User: The starting design is a nanobody against a DUF2285 domain-containing protein.

Target: MDPENSHPIADVAPSDEHVTDYDRVHFKVYLRMLDAAKEGAAWEEVSSILLGIDPLREPVRAKRAYETHLARARWLAKDGYKDLLAGPA

Starting design: EVQLVESGGGVVQPGGSLRLSCAASGFTFSDYIMSWVRQAPGKGPEWVSSISQSGNYKLYADSVKGRFTISRDNSKNTLYLQMNSLRPEDTALYYCAKEGDYYGESDYSSQGTLVTVSS

Here is the predicted structure of the unmutated complex.
Amino acid sequence: MDPENSHPIADVAPSDEHVTDYDRVHFKVYLRMLDAAKEGAAWEEVSSILLGIDPLREPVRAKRAYETHLARARWLAKDGYKDLLAGPA
Amino acid sequence: EVQLVESGGGVVQPGGSLRLSCAASGFTFSDYIMSWVRQAPGKGPEWVSSISQSGNYKLYADSVKGRFTISRDNSKNTLYLQMNSLRPEDTALYYCAKEGDYYGESDYSSQGTLVTVSS
């Protein structure tokens, strides 16, 4: 893993009302987090594997990153919005 | 080798609908996020939509939200794009893409399928 890459995972995901460049770079992380959450994966496993933050060494940082990125992913995907637009399917 | 073959493009009037398909082979389809990208004449590539490995989660560009629906059938190794309420601005060559792992490169189809929206 190259820690100097131009778009590292942030400790806190964006809360902007519009899609940001950070969101575009990390859309794969967001989609993977959503699938993992639906499958019941533990937040510790998700933070370690997908966000690269060790929950044993840095539990507060890892939890915050998990929660903010998952919330951001849900906002971007707007699952409830899609259900309303697509109907009952 | 990775192969992605699109179909379903054509000429349609404004307000019309088309459904694009992308048949995938040469990789374990259900392991990868898939995307649609389009390129209009004289413009650079534009990301349209992406769908999670399970197909349960989807992201859309603002320009297509509410009109386009991405979906996948992992048992048939096929990606879909349902396009409704088409506008002349949707005219483009549409490509499907296999998204790489975290920082890996994406694999794009070589051909694409042309969608033309005109009266």
């Amino acid at each position: 893993m190259d820690p100097e890459n131009s778009h590292p995972i942030a400790d806190v995901a964006p809360s902007d009302e519009h899609v940001t460049d950070y969101d575009r770079v990390h859309f794969k992380v967001y989609l993977r987090m959503l699938d993992a959450a639906k499958e019941g994966a533990a937040w510790e496993e998700v933070s370690s594997i997908l966000l690269g933050i060790d929950p044993l060494r840095e539990p507060v940082r890892a939890k915050r990153a998990y929660e903010t990125h998952l919330a951001r992913a849900r906002w971007l995907a707007k699952d409830g919005y899609k259900d309303l637009l697509a109907g009952p399917a | 080798e990775v192969q992605l073959v699109e179909s379903g493009g054509g000429v349609v009037q404004p307000g019309g609908s088309l459904r694009l398909s992308c048949a995938a082979s040469g990789f374990t389809f259900s392991d990868y996020i898939m995307s649609w990208v389009r390129q209009a004449p004289g413009k650079g590539p534009e990301w349209v939509s992406s769908i999670s490995q399970s197909g349960n989660y989807k992201l859309y560009a603002d320009s297509v939200k509410g009109r386009f629906t991405i979906s996948r059938d992992n048992s048939k190794n096929t990606l879909y794009l349902q396009m409704n309420s088409l506008r002349p601005e949707d005219t483009a060559l549409y490509y499907c893409a296999k998204e790489g792992d975290y920082y890996g490169e994406s694999d794009y189809s070589s051909q694409g399928t042309l969608v033309t929206v005109s009266s």

How does it sit on the target?

Reply: It rests on a mostly helical surface. With each chain numbered sequentially, not by an antibody scheme, binder Ile33, Ser50, Leu59 and Glu99 cover the hydrophobic patch around target Phe27 and Leu31. Binder Ser52, Gln53 and Ser54 hydrogen-bond to target Asp35, binder Tyr57 lies against target Leu34, Asp35 and Lys38, and binder Asp101 forms a salt bridge with target Arg32. All structures and binding effects here are model predictions, not experimental findings.

User: Each trial is compared with the best design so far, the reference. Is Y57L expected to bind less well than the start?

Reply: Yes, much weaker binding is predicted. Binder Tyr57 spans target Leu34, Asp35 and Lys38, whereas the leucine variant has no reliable placement. Leucine keeps the hydrophobic character but probably cannot cover the same stretch of helix.

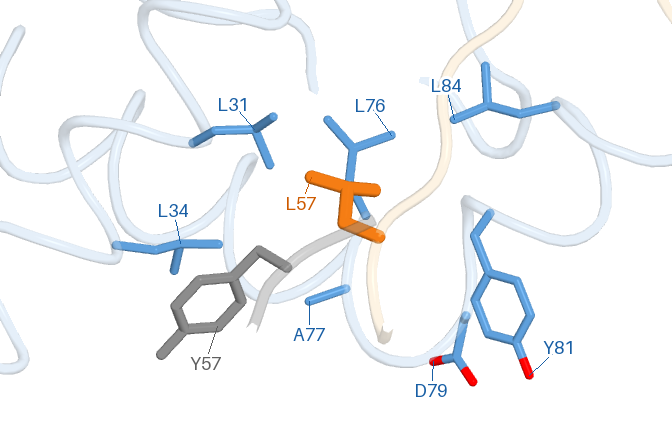
Y57L near target Leu31 and Leu34, with the old side chain gray, the new one orange and target residues blue. The close-ups each come from a single predicted structure, whose polar contacts are dashed; the text counts only contacts that most of the models share.

User: Up, down, or flat: how does Y57K affect binding?

Reply: Down, and sharply, in the prediction. The tyrosine's packing gives way to an uncertain pose. Lysine could in principle pair with target Asp35, but a flexible, charged chain seems a poor substitute for the ring.

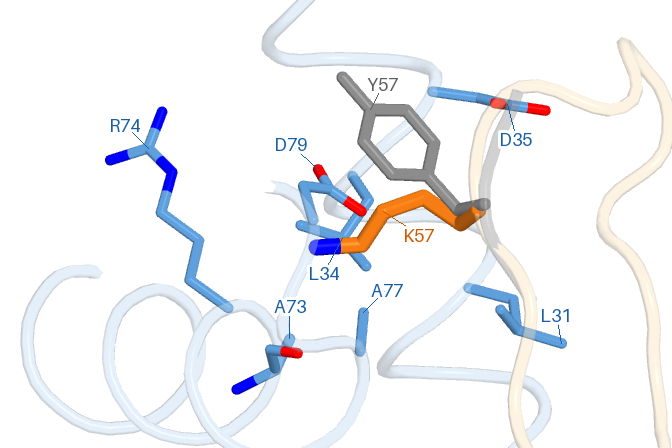
Y57K laid onto the reference pose, near target Leu31, Leu34 and Asp35.

User: Relative to the reference, is S54R/K58N predicted to be a tighter or a looser binder?

Reply: Looser, as modelled. Binder Ser54 hydrogen-bonds to target Asp35 through both backbone and side chain, while binder Lys58 only grazes target Leu31 and Ala77. The variant cannot be placed with confidence. Losing the serine hydroxyl may matter, but the two mutations' effects cannot be separated.

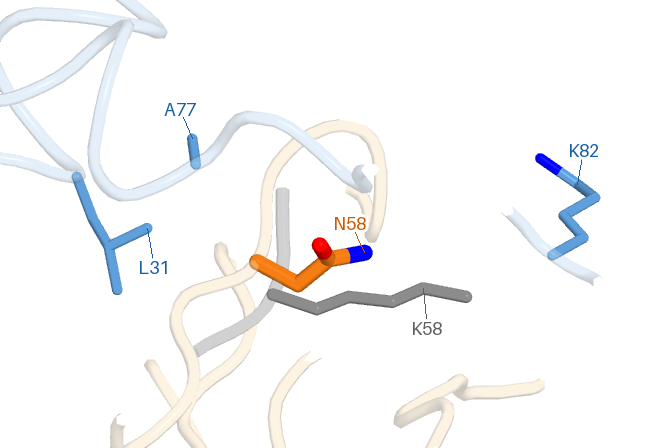
K58N with target Leu31, Ala77 and Lys82.

User: Estimate whether N56I improves, impairs, or maintains binding.

Reply: It is predicted to improve binding, and N56I enters the reference. Both asparagine and isoleucine lie against target Lys38. Since the partner is unchanged, the gain plausibly comes from a nonpolar side chain better suiting the hydrocarbon stem of that lysine.

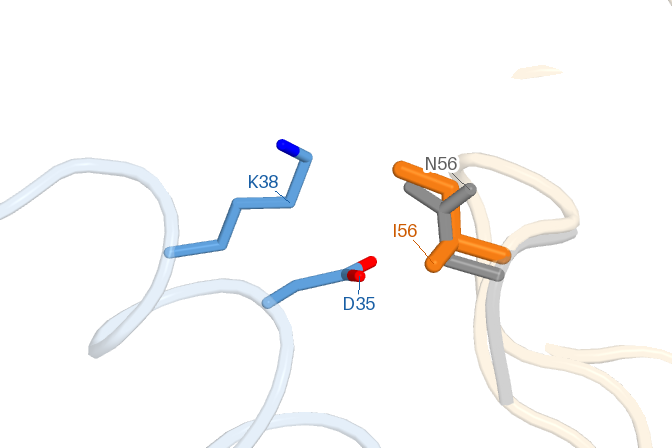
N56I with target Asp35 and Lys38.

User: Determine whether predicted binding rises after I33W.

Reply: No, it is expected to fall steeply. Binder Ile33 nestles among target Lys28, Leu31 and Arg32, and with tryptophan no dependable pose emerges. The double ring is probably too bulky for a position so close to the helix.

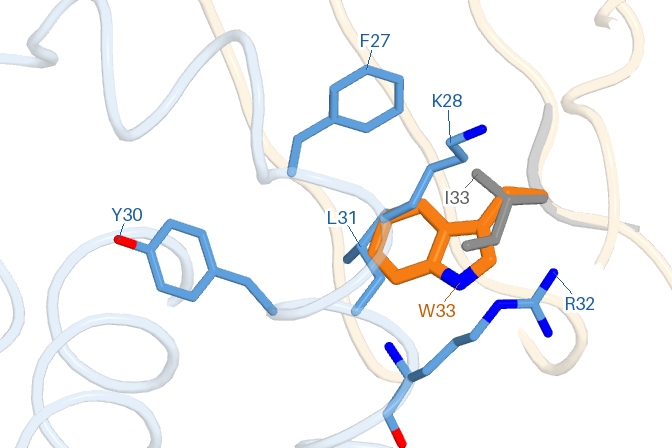
I33W overlaid on the reference pose, beside target Lys28, Leu31 and Arg32.

User: Does E99L give better predicted affinity than the reference has?

Reply: No, far poorer affinity is expected. Binder Glu99 rests against target Phe27 and Lys28, while the leucine variant's position is unresolved. Leucine might suit the phenyl ring, but it removes a negative charge beside the lysine, which may be the greater cost.

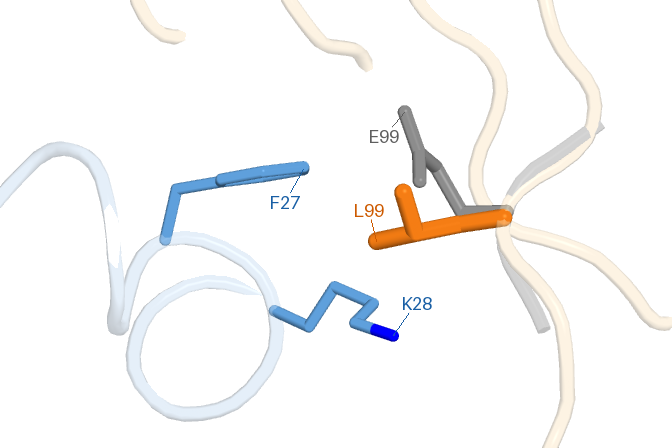
E99L laid onto the reference pose, with target Phe27 and Lys28.

User: With binder Ile56 now present, is Y57L expected to bind less well than the reference?

Reply: Yes, much weaker binding is again predicted. The ring's contacts with target Leu34, Asp35 and Lys38 have no convincing replacement, so a more hydrophobic neighbor apparently does not compensate.

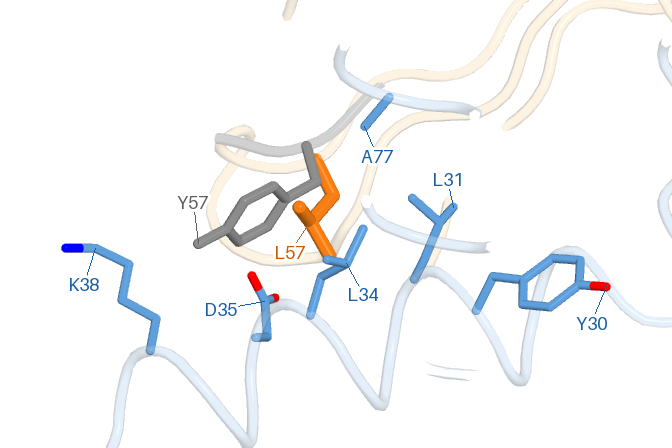
Y57L overlaid on the reference pose, near target Leu34, Asp35 and Lys38.

User: Up, down, or flat for S50T/D101F?

Reply: Far down, by prediction. Binder Ser50 touches target Phe27, and binder Asp101 makes a backbone hydrogen bond to target Lys28 plus the salt bridge to Arg32. The variant has no trustworthy pose. The lost charge pair, crowding at Phe27, or both could be responsible.

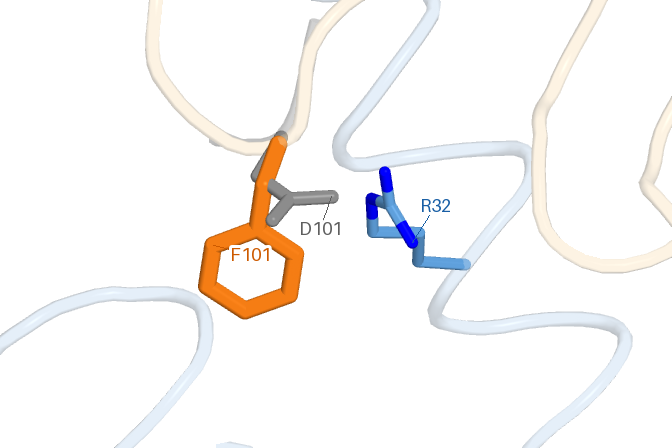
D101F laid onto the reference pose, beside target Arg32.

User: Is S52R modelled as a tighter or a looser binder than the reference?

Reply: Much looser, as computed. Binder Ser52 sits against target Leu31 and hydrogen-bonds to Asp35. Arginine offers that aspartate an opposite charge, yet the model settles on no arrangement, suggesting too little room for so long a side chain.

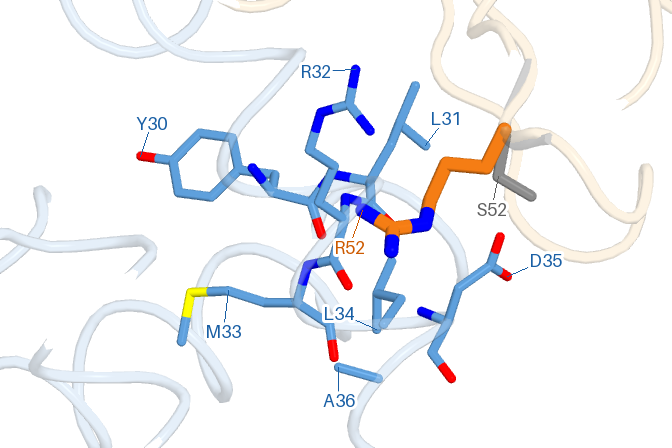
S52R overlaid on the reference pose, near target Leu31 and Asp35.

User: Estimate whether I56W/Y102E improves, impairs, or maintains binding.

Reply: It is expected to maintain binding, so the reference stays. Binder Trp56 keeps the contact with target Lys38 and also reaches Asp83 and Pro88. Binder Tyr102 has a backbone hydrogen bond to target Lys28 and leans on Arg32, Ile49 and Leu50; glutamate trades these for a salt bridge to Arg32. Gains and losses may cancel, though neither mutation is tested alone.

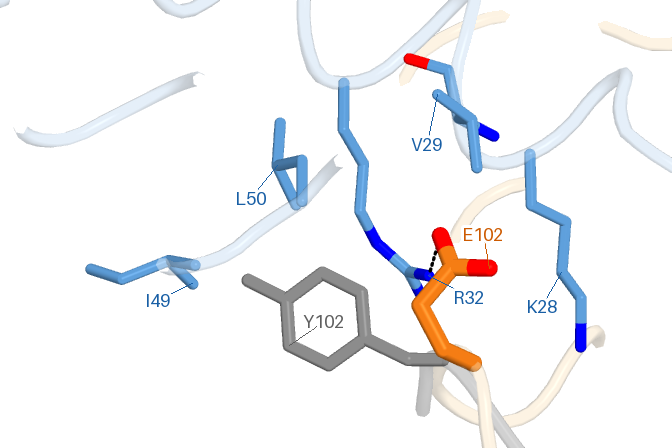
Y102E with target Lys28, Arg32, Ile49 and Leu50.

User: Determine whether computed binding rises after Y57M.

Reply: No, predicted binding drops heavily, and the pose becomes doubtful. Methionine is long and nonpolar, but presumably cannot reproduce the tyrosine's fit against target Leu34, Asp35 and Lys38.

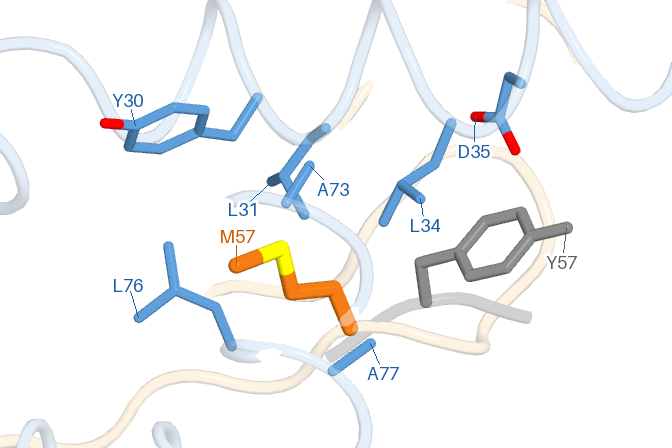
Y57M near target Leu31, Leu34 and Asp35.

User: Does S50G/S54H give better computed affinity than the reference has?

Reply: Yes, better affinity is predicted, and both mutations are carried forward. Binder Ser50 lies against target Phe27, whereas glycine only brushes Phe27 and Leu31. Binder Ser35 and Trp47 now meet Phe27, and binder Leu59 gains target Tyr30. Binder His54 has no steady partner, and the hydrogen bonds from positions 52 and 54 to target Asp35 disappear. Removing the side chain at 50 may let Phe27 settle closer to the nanobody framework, but neither mutation can be credited alone.

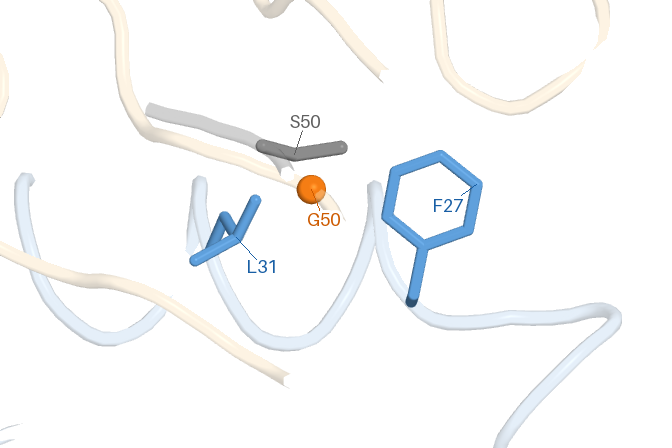
S50G with target Phe27 and Leu31.

User: Would Y57T/Y102F be expected to bind less well than this reference?

Reply: Yes, far weaker binding is predicted, with no clear docking position. Binder Tyr102 now contacts target Val29, Ile49 and Leu50 and hydrogen-bonds to the Ile49 backbone, which a phenylalanine side chain cannot do. Still, earlier trials suggest that losing binder Tyr57 could explain the drop by itself.

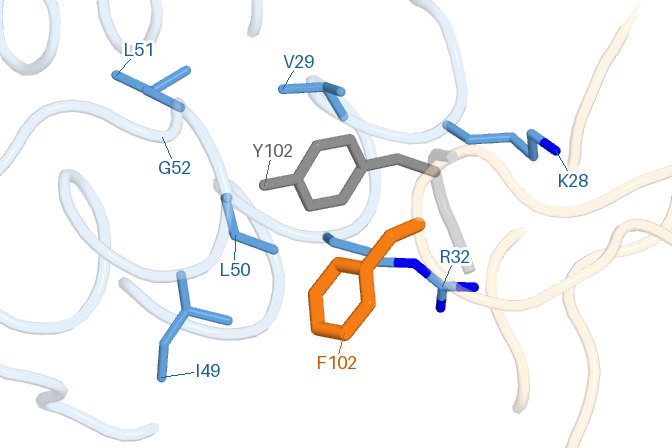
Y102F with target Val29, Ile49 and Leu50.

User: Up, down, or flat: what does K58Y do to binding?

Reply: Down, by a large predicted margin. Binder Lys58 skims target Leu31 and Ala77, while tyrosine rests on target Asp79. Elsewhere, binder Ser52 loses target Leu31, binder Tyr57 loses target Lys38, and binder Asp101 loses its salt bridge to target Arg32. The new contact seems to shift the nanobody at the expense of the wider interface.

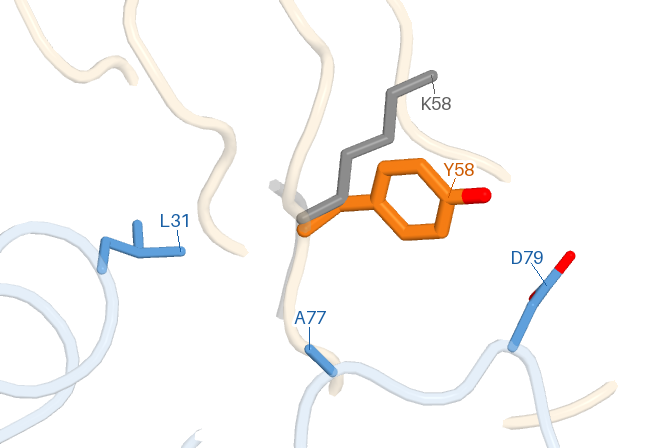
K58Y with target Leu31, Ala77 and Asp79.

User: Relative to the reference, is S52R/I56E predicted to be tighter or looser?

Reply: Much looser, in the model. Binder Ser52 touches target Leu31 and binder Ile56 touches target Lys38, but the variant finds no credible fit. Arginine at 52 fares badly alone in the earlier trial, and any attraction between the glutamate and Lys38 appears insufficient to offset it.

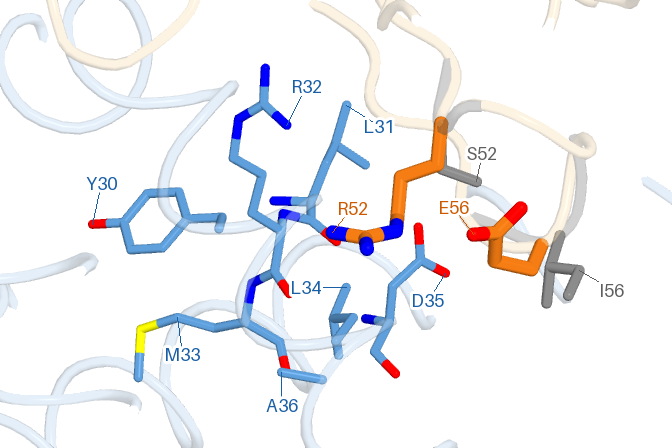
S52R/I56E laid onto the reference pose, near target Leu31, Leu34 and Asp35.

User: Estimate whether Q53P improves, impairs, or maintains binding.

Reply: It is predicted to maintain binding, and is not carried forward. Binder Gln53 now makes only glancing contact with target Arg32 and Asp35, and proline just grazes Asp35. There seems little to lose here, and the loop apparently tolerates proline's restricted backbone.

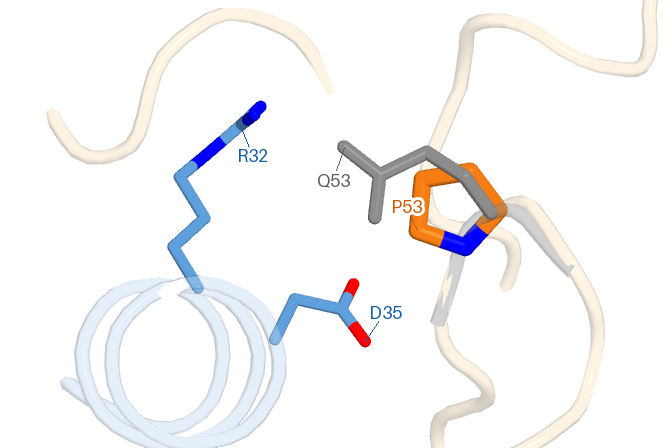
Q53P with target Arg32 and Asp35.

User: Determine whether modelled binding rises after Y102L.

Reply: Yes, it is predicted to rise, and Y102L joins the reference. Leucine gives up the tyrosine's packing and hydrogen bond with target Ile49, keeps Val29 and Leu50, and adds Lys28 and Arg32. A compact, branched side chain may fit better between those nonpolar residues and the stems of the charged ones.

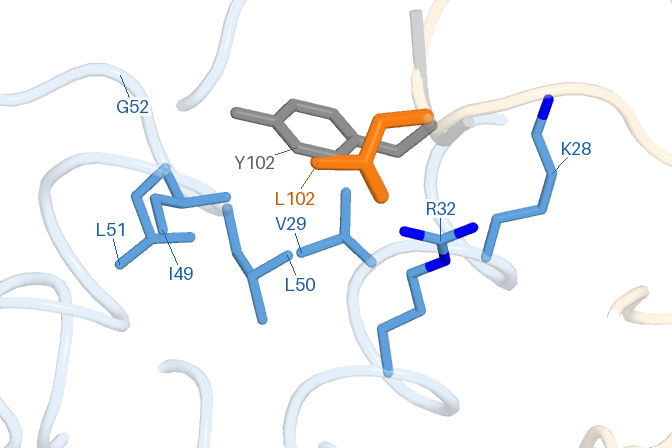
Y102L with target Lys28, Val29, Arg32, Ile49 and Leu50.

User: Does Y57F give better predicted affinity than the reference has?

Reply: No, computed affinity is far poorer. Phenylalanine retains the ring that lies on target Leu34, Asp35 and Lys38, yet its placement is unreliable. This suggests that the hydroxyl matters too, although the tyrosine's contacts do not show why.

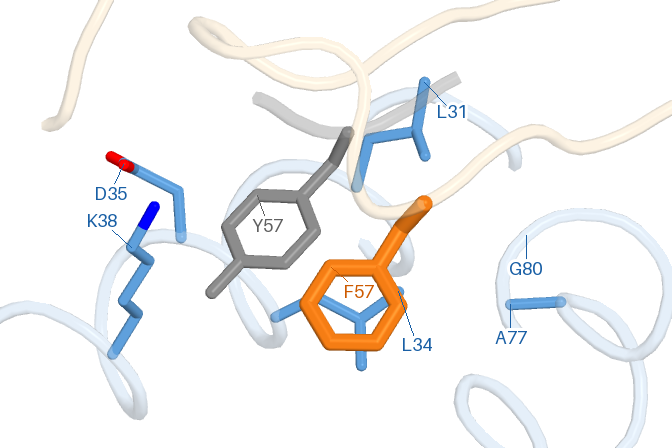
Y57F with target Leu34, Asp35 and Lys38.

User: Is Y57K/L102F predicted to bind less well than the reference?

Reply: Yes, much weaker binding is expected. The mutations replace the tyrosine beside target Leu34 and the leucine beside target Val29 and Leu50, leaving no well-defined pose. Y57K is damaging alone in the starting design, so this says little about phenylalanine at 102.

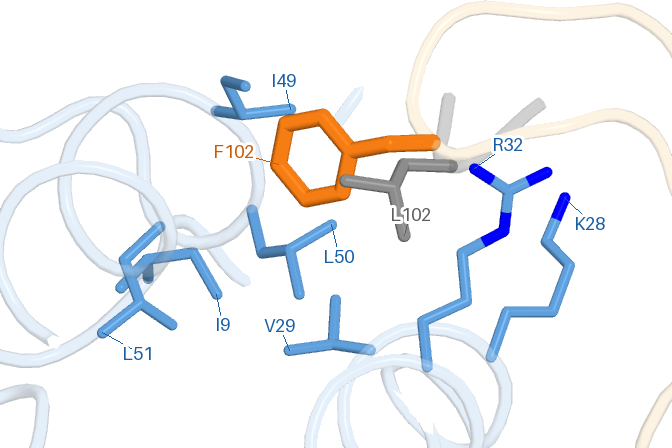
L102F overlaid on the reference pose, near target Val29, Arg32 and Leu50.

User: Which design ranks best overall?

Reply: The S50G/S54H/N56I/Y102L variant, which has a confidently modelled interface and is predicted to bind far better than the start.

Its sequence: EVQLVESGGGVVQPGGSLRLSCAASGFTFSDYIMSWVRQAPGKGPEWVSGISQHGIYKLYADSVKGRFTISRDNSKNTLYLQMNSLRPEDTALYYCAKEGDLYGESDYSSQGTLVTVSS

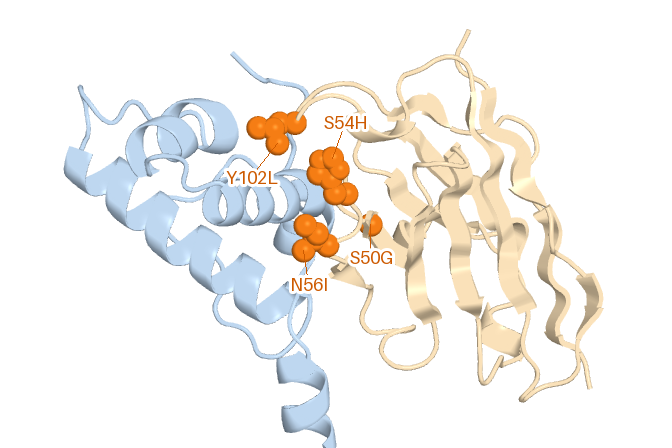
The whole final complex, with the target pale blue, the binder pale orange and side chains that differ from the start as orange spheres.

User: What does this target want from a binder?

Reply: The predictions favor close packing around target Phe27 and Leu31, supplied by binder Ile33, Ser35, Trp47 and Leu59. They favor tyrosine specifically at binder position 57, and branched nonpolar side chains on the flanks: isoleucine at 56 against target Lys38, and leucine at 102 against target Val29 and Leu50. Glycine at 50 and histidine at 54 are favored as a pair, even at the cost of hydrogen bonds to target Asp35.

Polar contacts complete the final model. Binder Glu99 forms a salt bridge with target Lys28, the backbone of binder Asp101 hydrogen-bonds to that same lysine, and binder Asp62 hydrogen-bonds to the backbone of target Val19.

The predictions argue against replacing binder Tyr57, even with phenylalanine, and against tryptophan at 33, arginine at 52, tyrosine at 58 or leucine at 99. Binder positions 33 and 52, close against the target helix, appear best kept compact.